An exposed β-sheet poses an awkward chemical problem: its edges offer backbone hydrogen bonds that demand precise alignment, while its face mixes greasy side chains with polar and charged ones. Here such a surface belonged to an Hcp family type VI secretion system effector from Erwinia, and its partner was a 64-residue minibinder.

Target sequence: MSTDIFLKIDGVTGESRDARHQGWIQIESFSWGATQPSGMETGSGGGSGKVIYRDLTVNAFIDKATSGLVRYVSNGKHINSVQLSSCKAGGEQLEFFRITLKQVMVTDVIFNGASEQDLFGVTYCFRAAEVSNHYFEQTQEGSRGAEFSSGWNIKENREI

Starting binder: MSHYFLGPGRILYLYDADTDRFYYFDDGRFRRIRDPREVRRVRRELRRIYRRFPAPPPERLWDQ

In silico complex, binder last:
Amino acid sequence: MSTDIFLKIDGVTGESRDARHQGWIQIESFSWGATQPSGMETGSGGGSGKVIYRDLTVNAFIDKATSGLVRYVSNGKHINSVQLSSCKAGGEQLEFFRITLKQVMVTDVIFNGASEQDLFGVTYCFRAAEVSNHYFEQTQEGSRGAEFSSGWNIKENREI
Amino acid sequence: MSHYFLGPGRILYLYDADTDRFYYFDDGRFRRIRDPREVRRVRRELRRIYRRFPAPPPERLWDQ
Repeated sequence: MSTDIFLKIDGVTGESRDARHQGWIQIESFSWGATQPSGMETGSGGGSGKVIYRDLTVNAFIDKATSGLVRYVSNGKHINSVQLSSCKAGGEQLEFFRITLKQVMVTDVIFNGASEQDLFGVTYCFRAAEVSNHYFEQTQEGSRGAEFSSGWNIKENREI
Repeated sequence: MSHYFLGPGRILYLYDADTDRFYYFDDGRFRRIRDPREVRRVRRELRRIYRRFPAPPPERLWDQ
């Protein structure tokens, strides 16, 4: 029941040698989510606010992708697509969860270097104009089963 | 806010900072961890991750 987490960034090459994720970035942890501000749940007046999608925050060790991400955070240019993929490790290595971000800004590249550590940690944060997620069931045969998804255009505040 | 992280054996865990609850991924879904000993173990793993990486930790993680 081992899991691998990979990140693909258009225009930026990482160091993964995984057969299905060559050149992706290997991720140690991530956080993501969305919040709907609402006064109705607290007894305050009505009127729900616009949904807030949190930046995708990933923790990784420094690799060759890091300098490219530093370039993007420095110049403020958009990346076309960023994709996070969570896969079962093993023979088929099936993806079970995917987050896709479109028209992406790198908001943070933060380094953590300690004198007694072999590898330096880095945090990347991404903000997108569009986001989608997919969850994939695995069949008894070990192939991809049913898919469940949602998508949101954050900039236009509408479902995709 | 949901925090996804890999623990020992590369098991995928989820921490929900809003509820201070931990979940593990098994058989295609997240299942809540209810055993207090396991919650303490997994909380220590997440604390170790946040000490390793510069991302700000969820404050409730340290309240226990």

All structures and outcomes below were computed, and none was confirmed by experiment.

At the start, S2 and Y4 in the binder's first strand paired with the backbone of target W32 and F30. Binder R10, in the second strand, met the target's N-terminus, and binder F53, in the loop after the helix, lay against the sheet. Each mutant was built from the best design so far, called the parent, and every mutated position belongs to the binder.

## Mutant 1

F to R at position 53 was predicted to impair binding. The phenylalanine had rested on target E28, N59, A60, F61 and G121, whereas the mutant could not be placed reliably. Arginine might have paired with target E28, but a flexible, charged chain apparently could not replace the ring's packing.

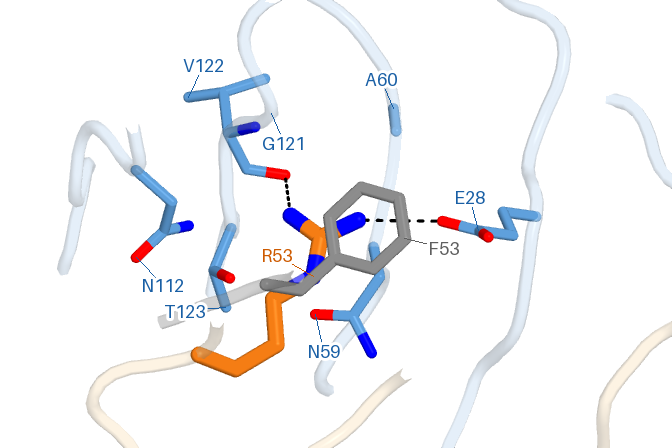
F to R at position 53, with the old side chain gray, the new one orange, and target residues including E28, N59 and A60 blue. In every panel, a dashed line is a polar contact in that particular model; the discussion ignores those that don't recur across predictions.

## Mutant 2

Bearing H to F at position 3, I to T at 11, D to E at 26 and P to F at 56, the binder was predicted to bind far more strongly. It became the parent.

In the loop after the helix, P56 had made no lasting contact, but F56 lay across target D108, I110, T123 and C125. Nearby, binder A55 gained target I110, binder P54 lost target I110 and T123, and binder R52 lost a backbone hydrogen bond to target N112. In the strands, position 3 still touched target S31, while 11 and 26 made little or no contact. The new aromatic packing was the likeliest source of the gain, though it was not tested alone.

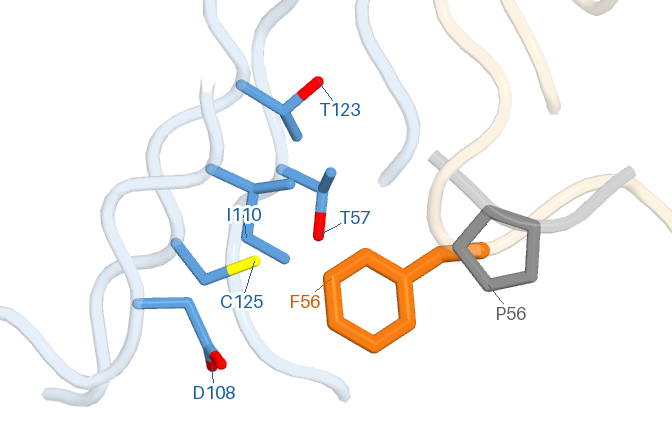
P to F at position 56, with target D108, I110, T123 and C125.

## Mutant 3

The predicted affinity conferred by Y to F at position 4, R to P at 52, F to E at 53 and F to V at 56 trailed the parent's by a wide margin. No dependable complex emerged. Both loop rings were gone, as was the arginine that had hydrogen-bonded to target Q117 and the backbone of target L119. Any of these losses could have mattered, and E53 may also have repelled target E28.

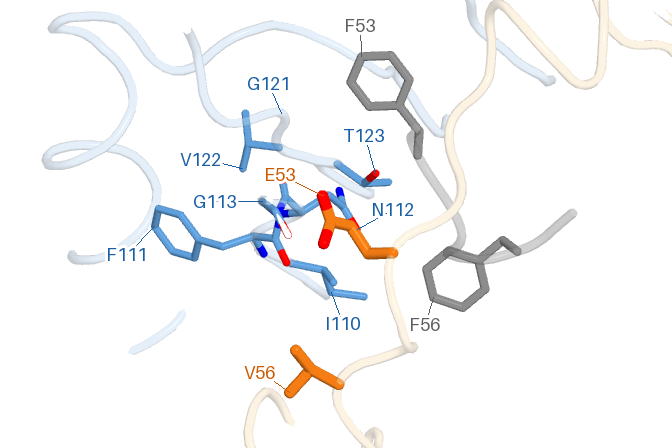
F to E at position 53 and F to V at 56, laid onto the parent's pose, with target I110, N112 and T123.

## Mutant 4

M to E at position 1, L to F at 6 and I to L at 49 were together expected to weaken binding. Binder E1 turned the methionine's packing into a hydrogen bond with target S31 and added a salt bridge to target R54. Binder F6 kept target T3 and I5 and added D4 and E28, while L49, in the helix, settled against target S29. These richer contacts did not explain the decline, although stripping water from charged groups can cost more than a new contact repays.

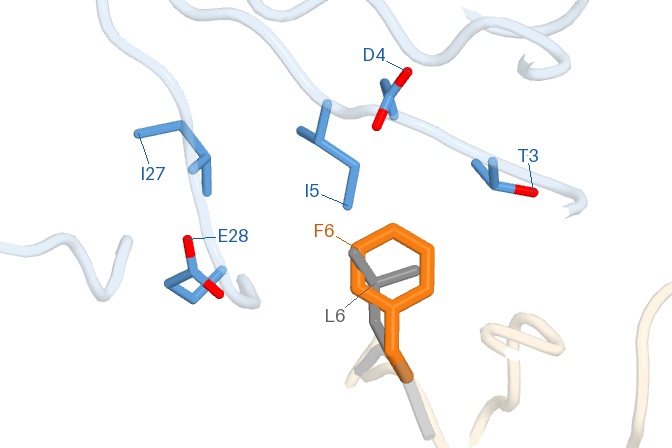
L to F at position 6, with target T3, D4, I5 and E28.

## Mutant 5

With M to W at position 1, S to W at 2 and R to L at 10, the binder was expected to bind much less strongly. Its placement became uncertain. Binder R10 had formed a salt bridge with target D4 and hydrogen bonds with the backbone of target T3, and leucine has no polar side chain to offer either. The tryptophans may also have disturbed strand pairing near target W32.

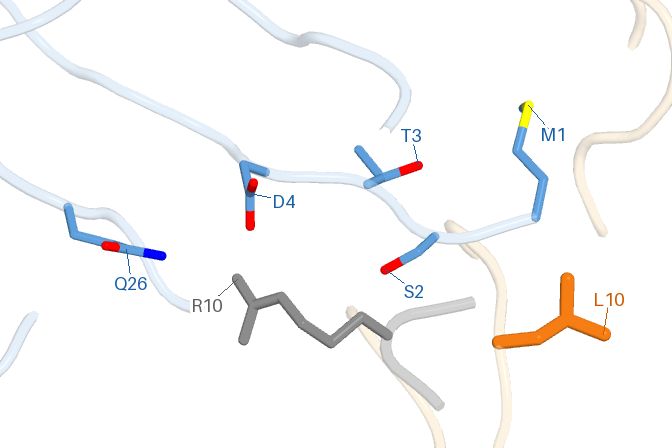
R to L at position 10, laid onto the parent's pose, with target S2, T3 and D4.

## Mutant 6

The computed affinity with F to M at position 5, F to I at 25 and R to F at 52 fell far below the parent's. Binder F5 had only grazed the target, but F25, in the third strand, had pressed against target M1 and F96. At the helix's end, phenylalanine could not reproduce the arginine's hydrogen bonds to target Q117 and L119. With no trustworthy structure for the mutant, either loss remained a plausible cause.

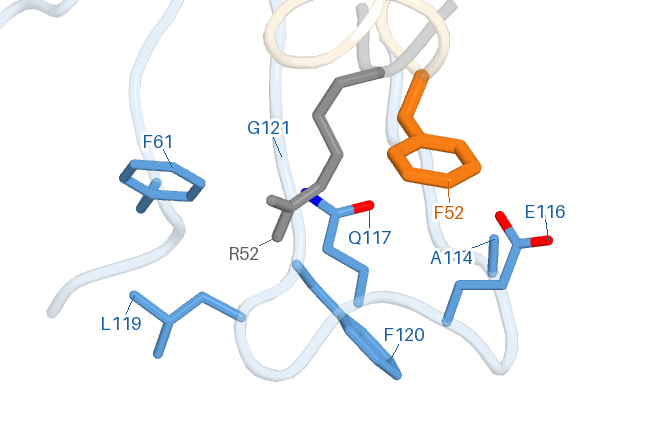
R to F at position 52, with target F61, Q117 and L119.

## Mutant 7

F to Y at position 3, L to V at 12 and R to N at 52 were predicted to impair binding severely. No clear docking was found. Binder L12 had reached from the second strand to target T3 and F96, and R52 to target F61, Q117 and L119. Both replacements were shorter and may have fallen short of those partners, though the new hydroxyl near target S31 could not be ruled out.

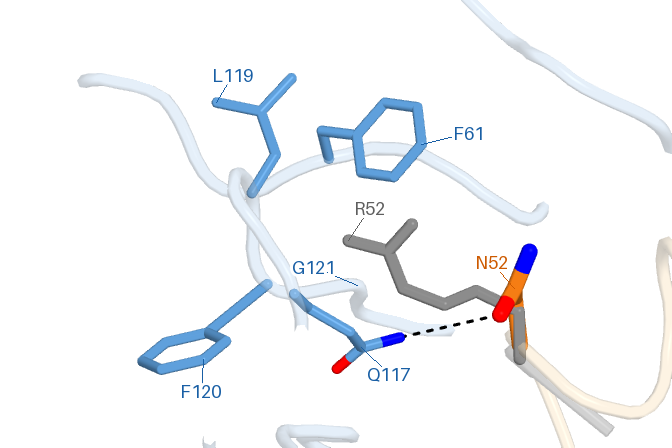
R to N at position 52, with target F61, Q117 and L119.

## Mutant 8

Carrying S to H at position 2, L to A at 12 and F to I at 56, the binder was predicted to hold the target far more weakly. The new contacts could not be established. Alanine removed most of the side chain that had met target F96, and isoleucine, though hydrophobic, lacked the flat face that had covered target I110 and its neighbours. Histidine may also have upset pairing with target W32.

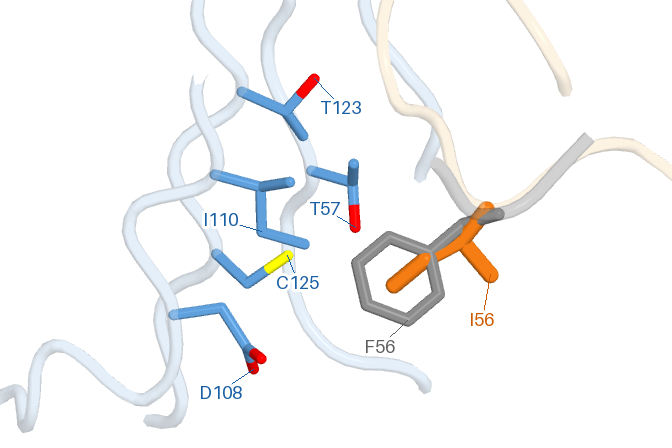
F to I at position 56, with target D108, I110, T123 and C125.

## Mutant 9

The modelled affinity conferred by R to M at position 10, R to E at 52, F to R at 53 and A to G at 55 lagged far behind the parent's. No reliable arrangement appeared. Arginine at 53 had already been unfavorable alone. Here the binder also gave up both interface arginines and the methyl group that had touched target I110 and T123, so several losses probably combined.

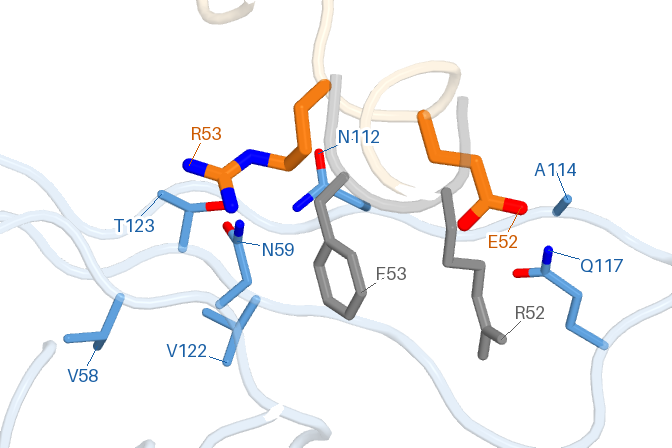
F to R at position 53 and R to E at 52, laid onto the parent's pose, with target N59, N112 and Q117.

## Mutant 10

Y to F at position 4, L to N at 6, R to N at 10 and F to Y at 53 were predicted to reduce binding greatly. Backbone pairing with target F30 and T3 survived, but binder N10 lost the salt bridge to target D4. Binder N6 traded packing against target T3 and I5 for hydrogen bonds to that threonine. Binder Y53 hydrogen-bonded to target E28 but left target F61, and binder A55 left target T123. The new polar bonds seemingly did not repay the lost packing and charge pairing.

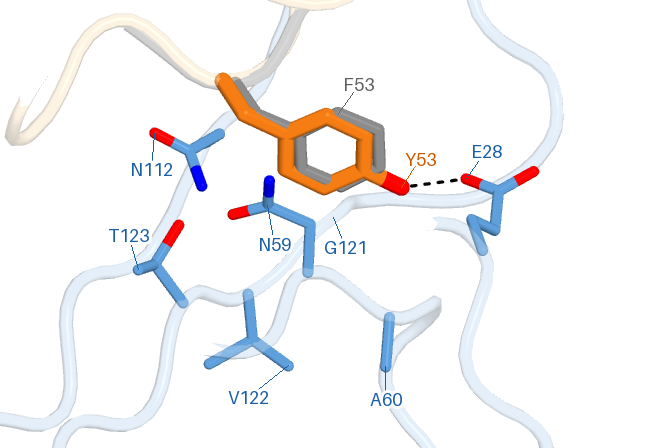
F to Y at position 53, with target E28, N59, A60 and V122.

## Mutant 11

Bearing M to W at position 1, G to F at 28, Y to T at 50 and F to N at 53, the binder was computed to bind much less tightly. It found no convincing position. Asparagine was probably too small and polar to replace the ring at 53. Binder G28 had also made a backbone hydrogen bond to target Y135, and replacing a loop glycine can restrict the shapes that the backbone adopts.

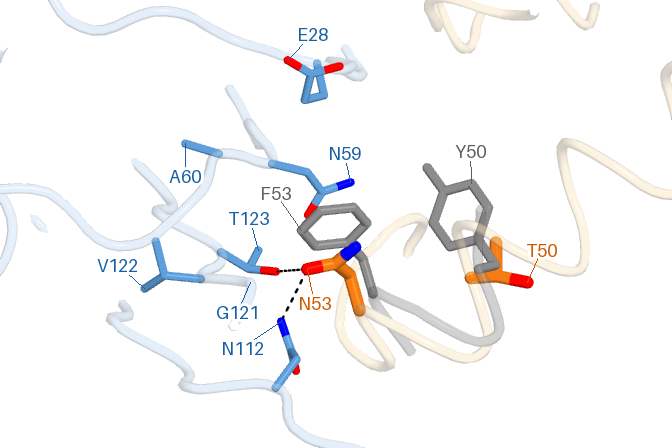
F to N at position 53 and Y to T at 50, with target E28, N59 and A60.

## Mutant 12

The expected affinity with F to E at position 5, Y to A at 50 and F to Y at 53 was far lower than the parent's. The complex was poorly defined. Binder F5 and Y50 had only brushed the target, but E5 may have brought like charge near target E28, and A50 may have weakened the binder's own packing. Tyrosine at 53 had now appeared in two unfavorable mutants, though never alone.

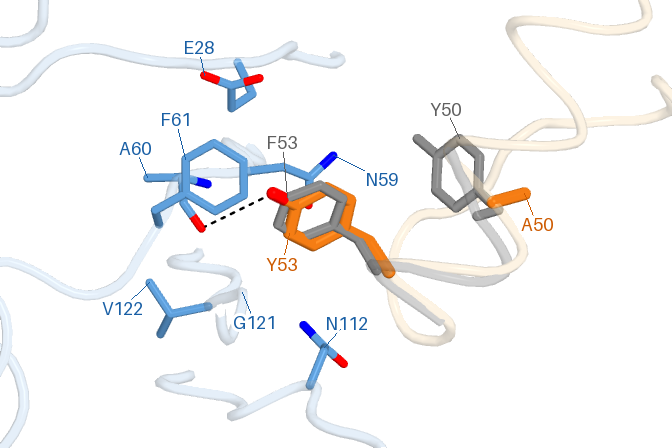
F to Y at position 53 and Y to A at 50, with target E28, N59 and F61.

## Mutant 13

I to V at position 49 was predicted to improve binding, and this mutant became the parent. The isoleucine had skimmed target S29 from the helix, and valine skimmed both S29 and N59 of the target. So small a contact change explained little. A smaller side chain may have let the helix sit more comfortably, which would fit the poorer showing of leucine in mutant 4, although other mutations accompanied it there.

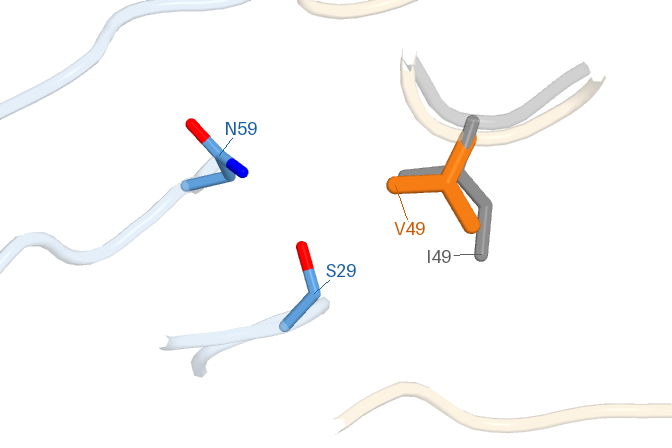
I to V at position 49, with target S29 and N59.

## Mutant 14

With L to Q at position 14, D to N at 20 and D to A at 27, the binder was predicted to bind more strongly, and all three mutations were carried forward. These positions, in the second strand, the third strand and a loop, had no persistent target contact before or after. Contacts therefore gave no explanation, and the effect may have come through the fold or the removal of two negative charges.

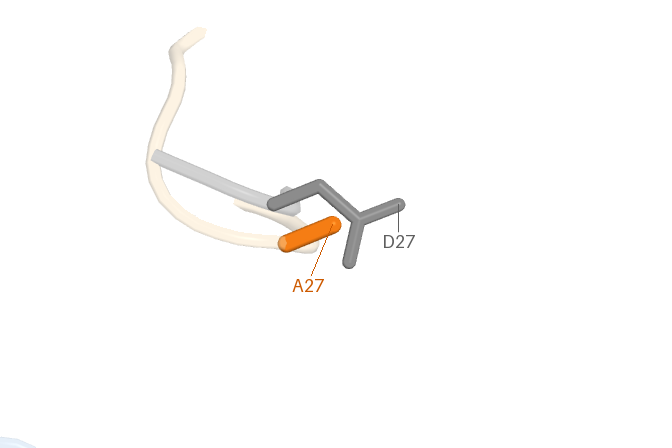
D to A at position 27, with no target residue near enough to be drawn.

## Mutant 15

The predicted affinity conferred by F to M at position 3, Y to F at 4, L to A at 6 and P to D at 54 fell far short of the new parent's. The binder could not be positioned with confidence. Alanine probably gave up the leucine's packing against target T3 and I5, while aspartate replaced a rigid proline beside target N112. Phenylalanine at 4 had preserved strand pairing in mutant 10, making it a less obvious suspect.

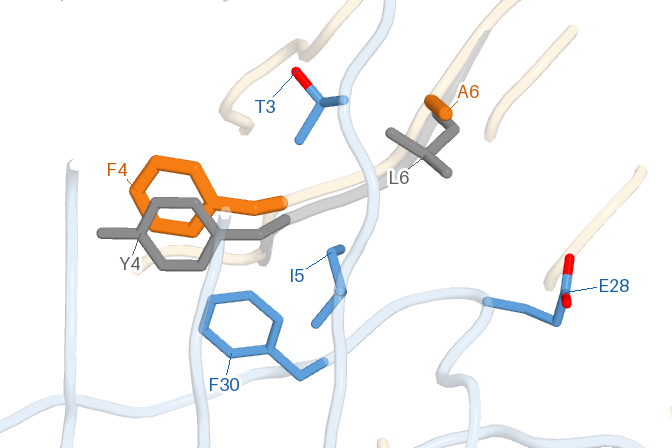
Y to F at position 4 and L to A at 6, laid onto the parent's pose, with target T3, I5 and F30.

## Mutant 16

R to Y at position 10 was predicted to cause a large loss of binding. This mutation alone left no credible complex, isolating the importance of a residue previously changed only in company. Tyrosine is large and can hydrogen-bond, but it cannot form the salt bridge to target D4. The arginine's charge and reach likely mattered, consistent with the mutants carrying leucine, methionine or asparagine here.

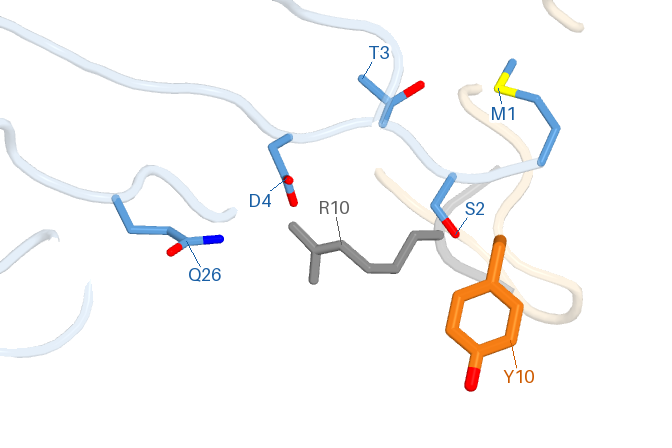
R to Y at position 10, laid onto the parent's pose, with target S2, T3 and D4.

## Mutant 17

Bearing F to H at position 3, Y to F at 15, A to D at 17 and R to N at 60, the binder was predicted to bind about as strongly as before, and the parent was kept. Binder H3 still lay against target S31 and added a hydrogen bond to it, while the other three positions made no sustained contact. Binder M1 gained target W32, and binder Y50 hydrogen-bonded to target S31, without net benefit. This suggested that phenylalanine at 3 had contributed little in mutant 2.

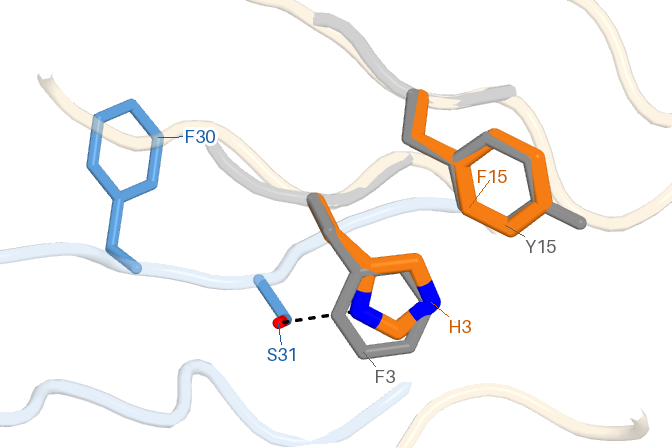
F to H at position 3 and Y to F at 15, with target F30 and S31.

## The final design and the target's preferences

Mutant 14 was the best overall, with a confidently modelled interface and far stronger predicted binding than the start. It carried F3, T11, E26 and F56 from mutant 2, V49 from mutant 13, and its own Q14, N20 and A27.

Final binder: MSFYFLGPGRTLYQYDADTNRFYYFEAGRFRRIRDPREVRRVRRELRRVYRRFPAFPPERLWDQ

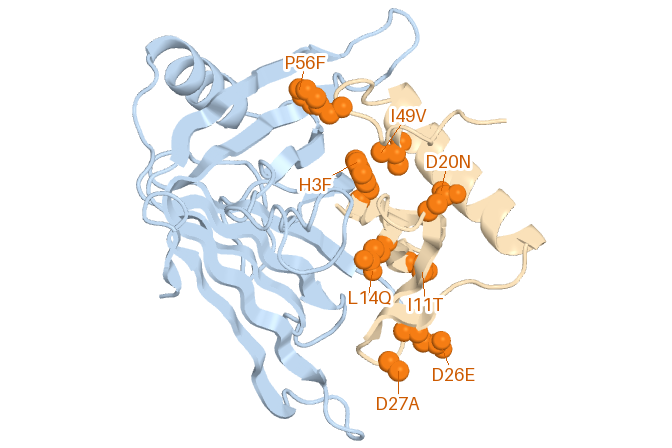
The final complex, with the target pale blue, the binder pale orange, and side chains that differ from the start as orange spheres.

The predictions favored a binder that paired its backbone with target W32, F30 and T3 through positions 2, 4 and 10. Single mutations gave the firmest side-chain evidence: arginine at 10 beside target D4, phenylalanine at 53 over target N59 to F61, and valine rather than isoleucine at 49.

Combined mutations pointed, less certainly, to phenylalanine at 56 over target I110, arginine at 52 reaching target Q117 and L119, leucines at 6 and 12 near target T3, and phenylalanine at 25 against target F96. Position 3 appeared to accept histidine or phenylalanine. The predictions disfavored removing the charge at 10, placing polar or charged groups at 53, shortening the hydrophobic anchors, and trading their packing for extra hydrogen bonds.